Student: A loop proline, just past an exposed arginine, marks this site on an HMA domain-containing protein from Micrococcales.

The target is: MDDTALLVDGMTCVHCERAVTAELERLPQVEGVEADATSGRVRVLHSAPLNPAVVAEAIADAGYTLRSSAERPRG

The starting nanobody, numbered sequentially along its chain, is: QVQLVESGGGLVQAGGSLRLSCAASGYTDSLNVMGWYRQAPGKERELVAGISFTRDYIYYADSVKGRFTISRDNAKNTVYLQMNSLKPEDTAVYYCAARDSSSARFSYWGQGTQVTVSS

In silico complex, binder last:
């Protein structure tokens, strides 16, 4: 079980937190999400590695933007 | 509530192919992810591939990318794992698993089907 921290732009309220959480929980390897709209930080508990491109897609599907993280993909 | 029945396992020579099926019965509207785990003797259970029901999110373990394909039959509550270019290292019991929207963890599990790849 691994823990990954993301920084998400555009979250402004608790409804935003729920939208981000619901979308990330659709990813098969995700087992928990803790989103904080105040800081824009999202913690993701996962049983297998996250694909940064798919995570960015999920955040975009929720209506927000994934900011580069400490684990930014190359390229 | 939900029963998962796997099929398609067996013995195959290296380089061969197998197709696993997992049929969900008693299906509820709340299932949102299905996937395949595997466990070899003496190793931890590993998520091999997963597919979401309401989006096109798909996961593959690095060790199987390009060789395995997960798919879902929209007309049936059935998920498939096409396993090509099989290697002895793929030998394991393969488990189908499903998760509904009320839980962040897989709650429904099949009985497992043995896949054995001989060299």
């Amino acid at each position: 079980m691994d823990d990954t921290a993301l920084l998400v732009d555009g979250m402004t309220c608790v409804h935003c937190e729920r939208a981000v959480t619901a979308e990330l929980e659709r990813l098969p390897q995700v087992e928990g999400v803790e989103a904080d709209a105040t800081s824009g930080r999202v913690r993701v508990l996962h049983s297998a590695p996250l694909n940064p491109a798919v995570v960015a897609e999920a955040i975009a599907d929720a209506g927000y933007t994934l900011r580069s993280s400490a684990e930014r993909p190359r390229g | 509530q939900v029963q998962l029945v796997e099929s398609g396992g067996g013995l195959v020579q290296a380089g061969g192919s197998l197709r696993l099926s997992c049929a969900a019965s008693g299906y509820t509207d709340s299932l949102n992810v299905m996937g395949w785990y595997r466990q070899a003797p003496g190793k931890e259970r590993e998520l091999v591939a997963g597919i979401s029901f309401t989006r096109d999110y798909i996961y593959y373990a690095d060790s199987v990318k390009g060789r395995f394909t997960i798919s879902r039959d929209n007309a049936k509550n059935t998920v498939y794992l096409q396993m090509n270019s099989l290697k002895p290292e793929d030998t394991a019991v393969y488990y189908c698993a499903a998760r509904d929207s009320s839980s962040a963890r897989f709650s429904y599990w099949g009985q497992g089907t043995q896949v054995t790849v001989s060299s």

Tutor: All structures and outcomes here come from computation, not experiment.

Student: Take I51F with Y57L, in the binder's CDR2. I51 grazes target P28, while Y57 hydrogen-bonds to target E23 and D61 and lies against E23, R26, L27, E57 and A58. Is binding stronger or weaker?

Tutor: Much weaker, by prediction, with no reliable pose. Leucine lacks tyrosine's ring and hydroxyl, a plausible cause, though I51F may contribute. The starting design remains the parent, the best so far.

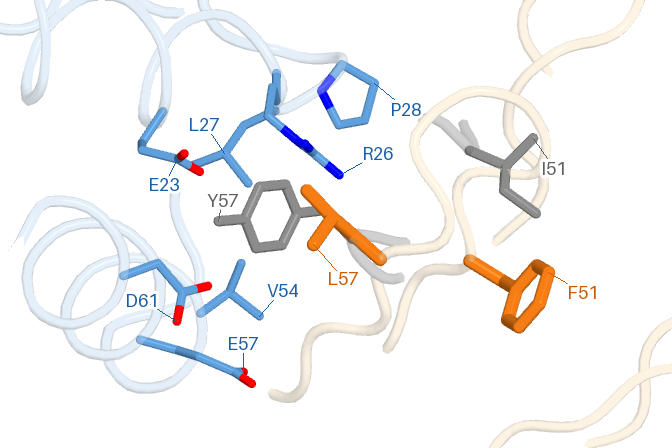
Y57L and I51F near target E23, R26, P28 and D61, with old side chains gray, new ones orange and target residues blue. Throughout, dashed lines are the polar contacts of just the one model drawn; a bond that most other predictions lack is treated as absent in the text.

Student: Binder T54 hydrogen-bonds to target R26, and F106 in CDR3 just reaches target P28. How would you characterise T54R with F106Y?

Tutor: Predicted binding improves, making this the parent. Y106 hydrogen-bonds to the backbone of target P28, while R54 rests against target R26 despite their like charges. The added hydroxyl may explain the gain, but neither replacement is isolated.

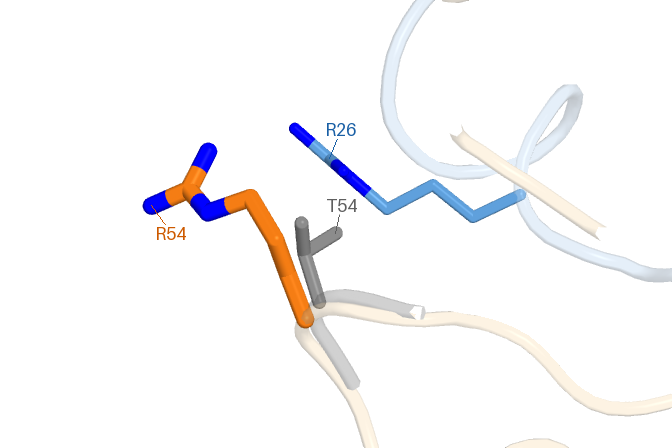
T54R beside target R26.

Student: In CDR3, R99 hydrogen-bonds to the target backbone at E25, L27, P28 and V30, while S101 has no lasting contact. Is R99K with S101Y positive, negative or null for affinity?

Tutor: Positive in the predictions, and both carry forward. K99 keeps those bonds except to P28, Y101 brushes target R26, and binder N32 gains a bond to target E25's backbone. Lysine's compact charged tip may suit these carbonyls, though the credit cannot be divided.

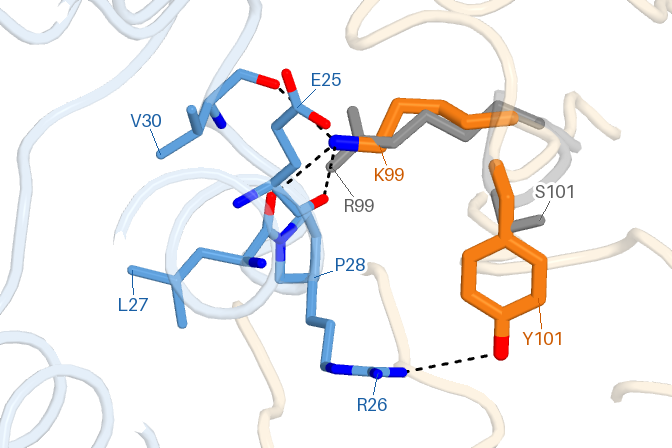
R99K and S101Y with target E25, R26, L27, P28 and V30.

Student: Binder Y106 sits against target P28 and bonds to its backbone. Would Y106G disrupt binding?

Tutor: Yes, modelled binding suffers badly, and no dependable pose emerges. Glycine removes both ring and hydroxyl and may loosen CDR3.

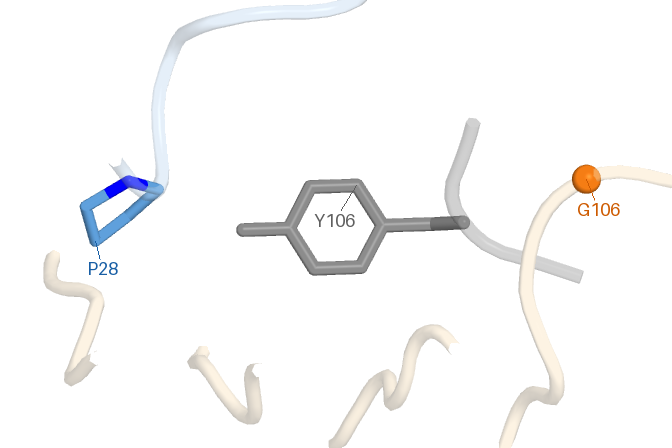
Y106G overlaid on the parent's pose, beside target P28.

Student: Y59 in CDR2 covers target P28, Q29 and A48, and binder Y101 skims target R26. Does Y59L with Y101P weaken binding?

Tutor: Yes, greatly, in the prediction, which cannot place the binder with confidence. Leucine may cover these loops poorly, or proline may distort CDR3.

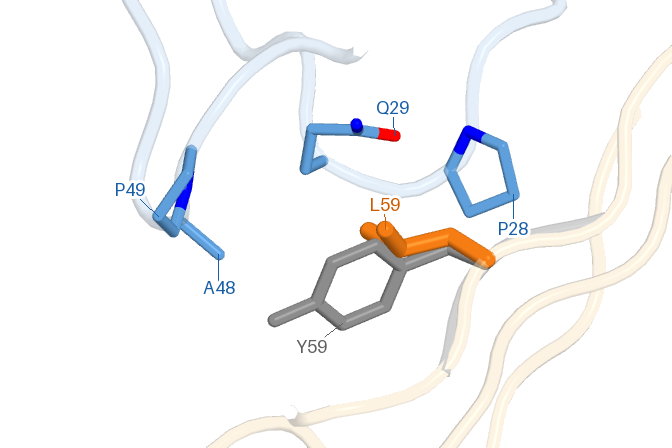
Y59L overlaid on the parent's pose, near target P28, Q29 and A48.

Student: N32 in CDR1 bonds to target E25's backbone and leans on R26. Evaluate N32H together with Y59Q, which replaces the ring over target P28, Q29 and A48.

Tutor: Computed affinity falls sharply. Q59 keeps those neighbours and even hydrogen-bonds to target Q29, while H32 touches target R26 but loses the backbone bond. Losing either that bond or the ring could be responsible.

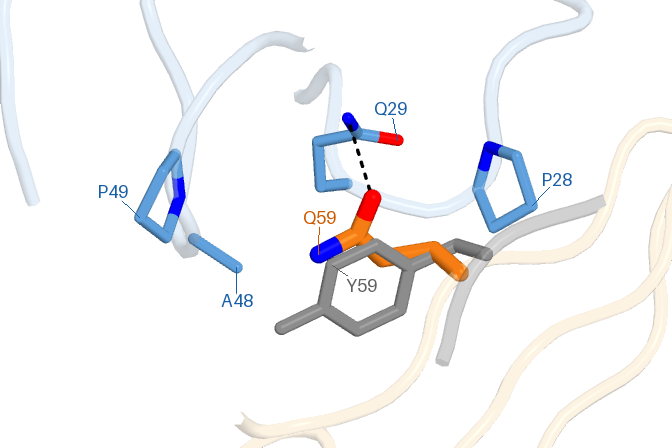
Y59Q with target P28, Q29 and A48.

Student: Binder Y57 bridges target E23 and D61 with hydrogen bonds. Is the Y57W variant stronger or weaker?

Tutor: Far weaker, as modelled. Tryptophan keeps similar packing, reaches target V54 and bonds to E57, but the bridge disappears, as does binder R55's salt bridge to target E23. Bulk apparently cannot replace a well-placed hydroxyl.

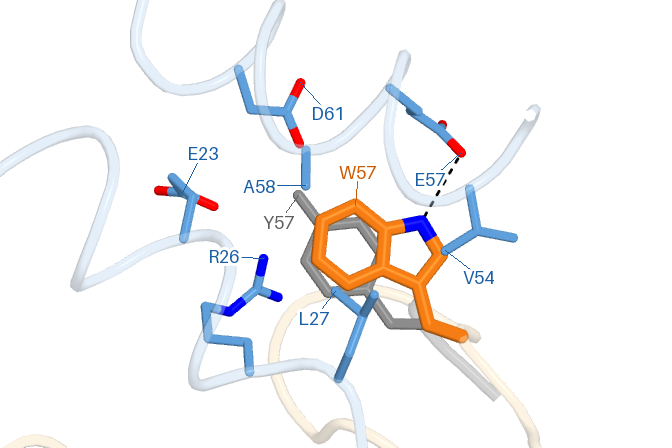
Y57W among target E23, V54, E57 and D61.

Student: S52 in CDR2 touches target R26, and Y59 spans target P28, Q29 and A48. What is the outcome of S52D with Y59R?

Tutor: Severely impaired binding is predicted. D52 forms a salt bridge with target R26, but R59 misses target A48, and binder N32 and Y57 lose their bonds to target E25 and E23, respectively. The new charge pair seemingly cannot repay those losses.

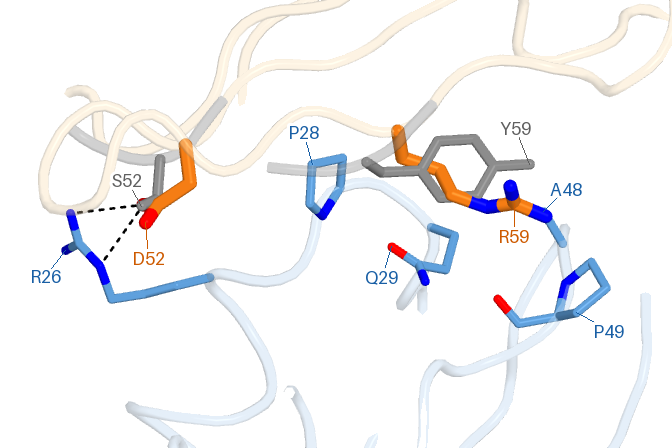
Y59R and S52D with target R26, P28, Q29 and A48.

Student: How do you rate N32S alone, given that N32 contacts target R26 and the E25 backbone?

Tutor: Negative for expected affinity. Serine holds no stable contact with the target, probably because it is too short.

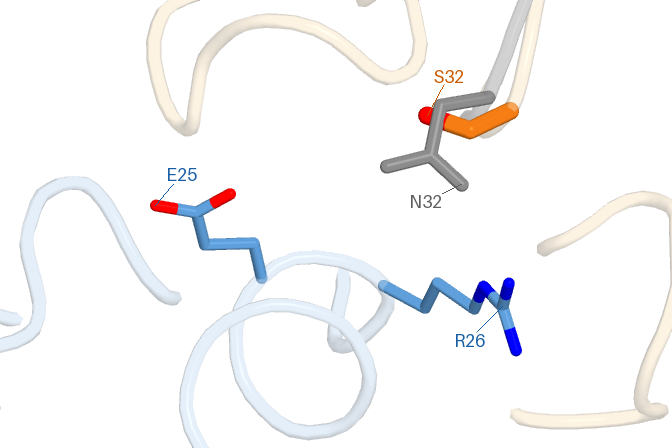
N32S near target E25 and R26.

Student: F53 in CDR2 has no consistent target contact. Would F53L disrupt binding?

Tutor: No, it enhances predicted binding, and this variant becomes the parent. L53 makes no steady contact either, so its own contacts offer no explanation. The effect may be indirect: binder R54 leaves the like-charged target R26, though R55 now presses against it, and binder Y57 reaches target V54.

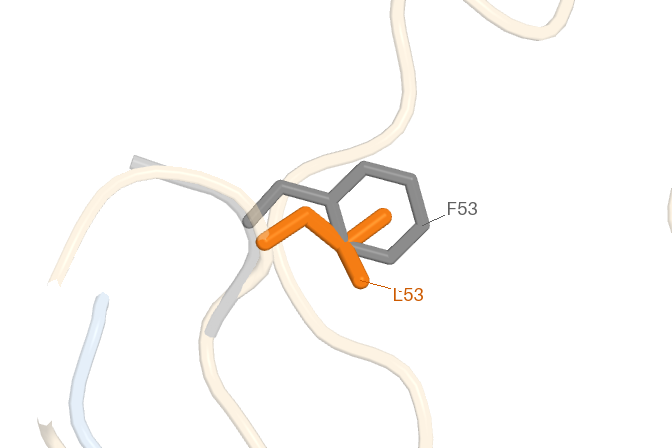
F53L, with no target residue close enough to draw.

Student: T28 in CDR1 lacks a steady contact, and binder S52 rests on target R26. Does T28I with S52A weaken binding?

Tutor: No, computed binding looks unaffected, so the parent stays. I28 finds no partner and A52 still meets target R26, suggesting that serine's hydroxyl is dispensable here.

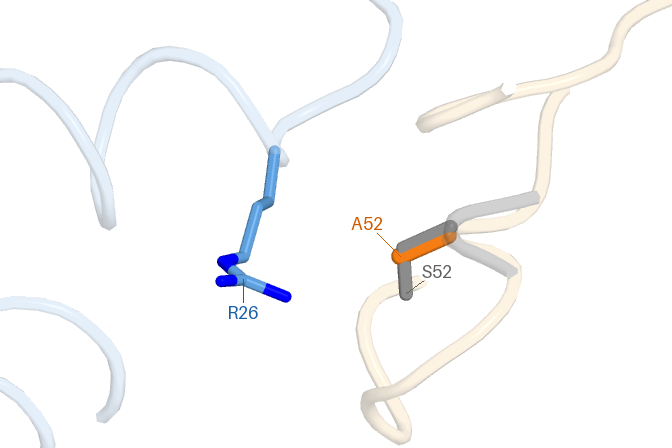
S52A beside target R26.

Student: Binder S52 and R55 both touch target R26, and R55 forms a salt bridge with target E23. What does S52G with R55Q do to affinity?

Tutor: Predicted affinity decreases. G52 only grazes target R26 and P28, and Q55 offers target E23 a hydrogen bond without the opposite charge. Either loss could matter.

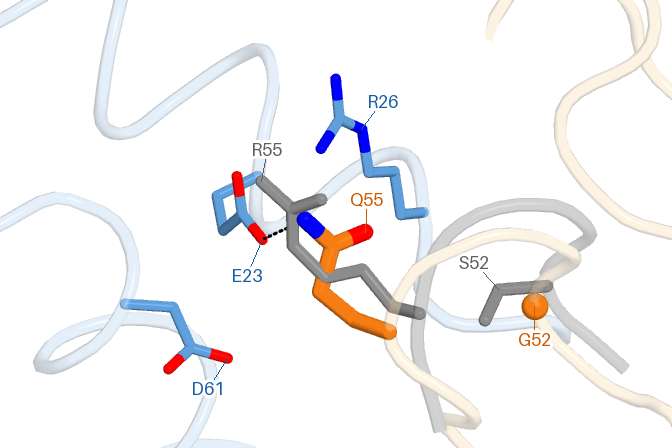
R55Q and S52G with target E23, R26 and D61.

Student: And S52A alone, at that same contact with target R26: stronger or weaker?

Tutor: Neither; the prediction is about equal, and the parent keeps its serine. Alanine preserves the contact, probably because it is similar in size.

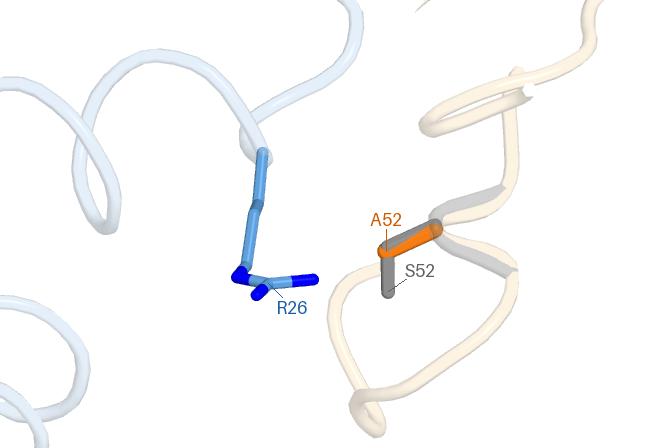
S52A next to target R26.

Student: Characterise N32S combined with S52A. Both original residues touch target R26, and N32 also bonds to target E25's backbone.

Tutor: Modelled binding is heavily impaired. S32 loses its contacts and A52 now scarcely reaches the target. The drop exceeds that of N32S on the earlier parent, so alanine may be tolerated only while N32 holds its place.

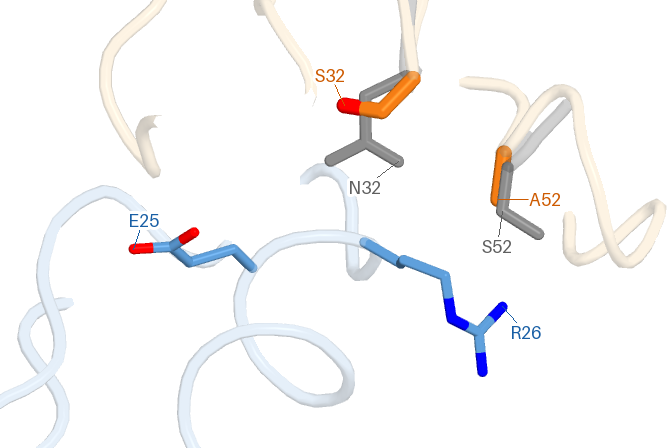
S52A and N32S with target E25 and R26.

Student: A104 in CDR3 nestles against target E25 and E31. Rate A104K together with N32R, which replaces the partner of target E25's backbone.

Tutor: Negative, the predictions suggest. R32 touches target R26 without the backbone bond, and K104 merely skims target E25, V30 and E31. Positive charge near these glutamates seems insufficient without a good fit.

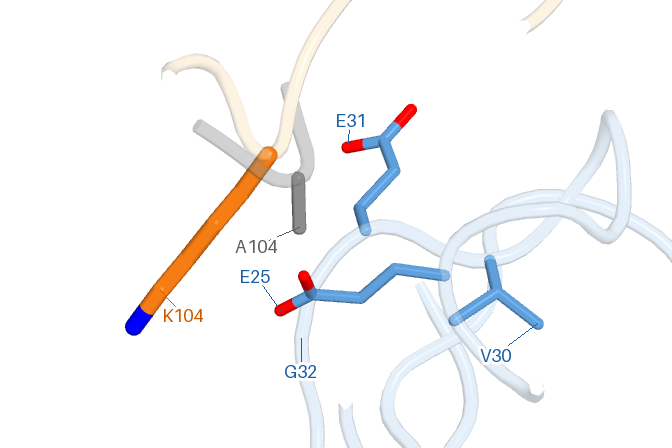
A104K near target E25, V30 and E31.

Student: Binder K99 bonds to the target backbone at E25, L27 and V30, and A104 adjoins target E25 and E31. Would K99L with A104I disrupt binding?

Tutor: Yes, a large loss is predicted, with no trustworthy pose. Leucine's side chain cannot donate hydrogen bonds, and isoleucine may crowd the glutamates.

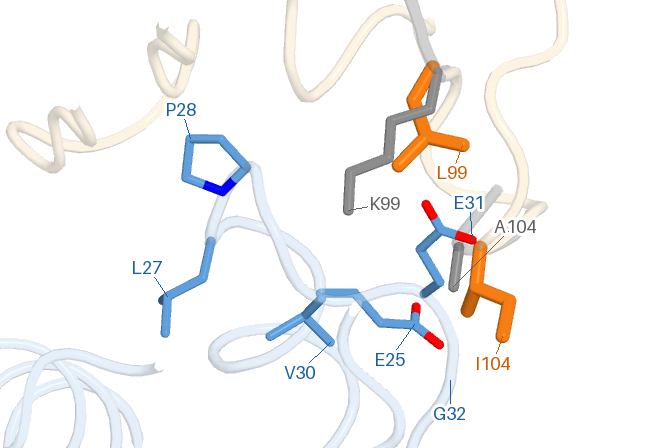
A104I and K99L overlaid on the parent's pose, near target E25, L27, V30 and E31.

Student: With binder Y59 over target P28, Q29 and A48, and Y101 just brushing target R26, does Y59R with Y101F weaken binding?

Tutor: Yes, computed binding drops steeply and the placement is uncertain. Every variant lacking Y59 fares badly, which points to its ring, although each carries a second replacement.

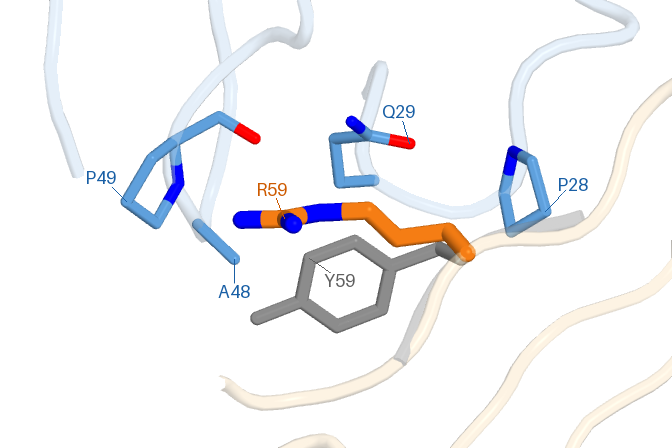
Y59R overlaid on the parent's pose, near target P28, Q29 and A48.

Student: Evaluate Y106S, replacing the tyrosine that lies against target P28 and bonds to its backbone.

Tutor: Expected affinity decreases greatly. S106 has no lasting contact, the binder shifts, and its Y57 and K99 lose bonds to target E23 and E25, respectively. A hydroxyl apparently needs the ring's reach and packing here.

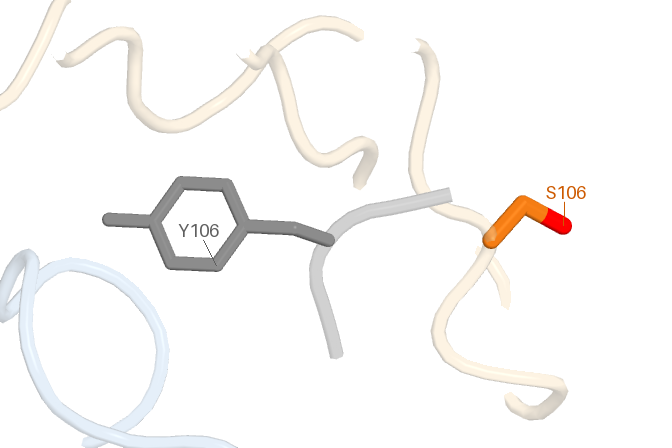
Y106S, with the parent overlaid on the variant's pose and no target residue close enough to draw.

Student: Which design comes out best overall?

Tutor: The one carrying F53L, T54R, R99K, S101Y and F106Y. It is predicted to bind far better than the start, with moderate confidence in the interface.

Its sequence is: QVQLVESGGGLVQAGGSLRLSCAASGYTDSLNVMGWYRQAPGKERELVAGISLRRDYIYYADSVKGRFTISRDNAKNTVYLQMNSLKPEDTAVYYCAAKDYSSARYSYWGQGTQVTVSS

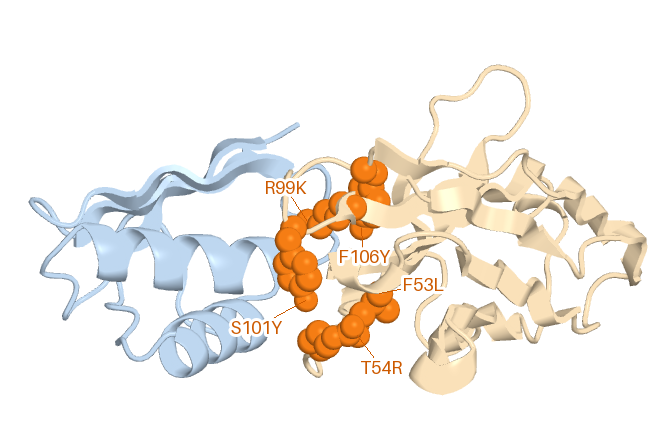
The final complex, with the target pale blue, the binder pale orange and side chains that differ from the start as orange spheres.

Student: What does this target want from a binder?

Tutor: The predictions favor tyrosines around the target's proline loop and neighbouring helices: binder Y106 on target P28, Y57 bridging target E23 and D61, and probably Y59 across target P28, Q29 and A48. They also favor hydrogen-bond donors that reach the target's exposed backbone, as binder N32 and K99 do.

Less certainly, they prefer a positive residue at binder position 55 facing target E23, serine or alanine at 52, and something small at 104. They argue against shrinking the tyrosines, enlarging Y57 to tryptophan, shortening N32, or adding charge at the expense of a backbone hydrogen bond.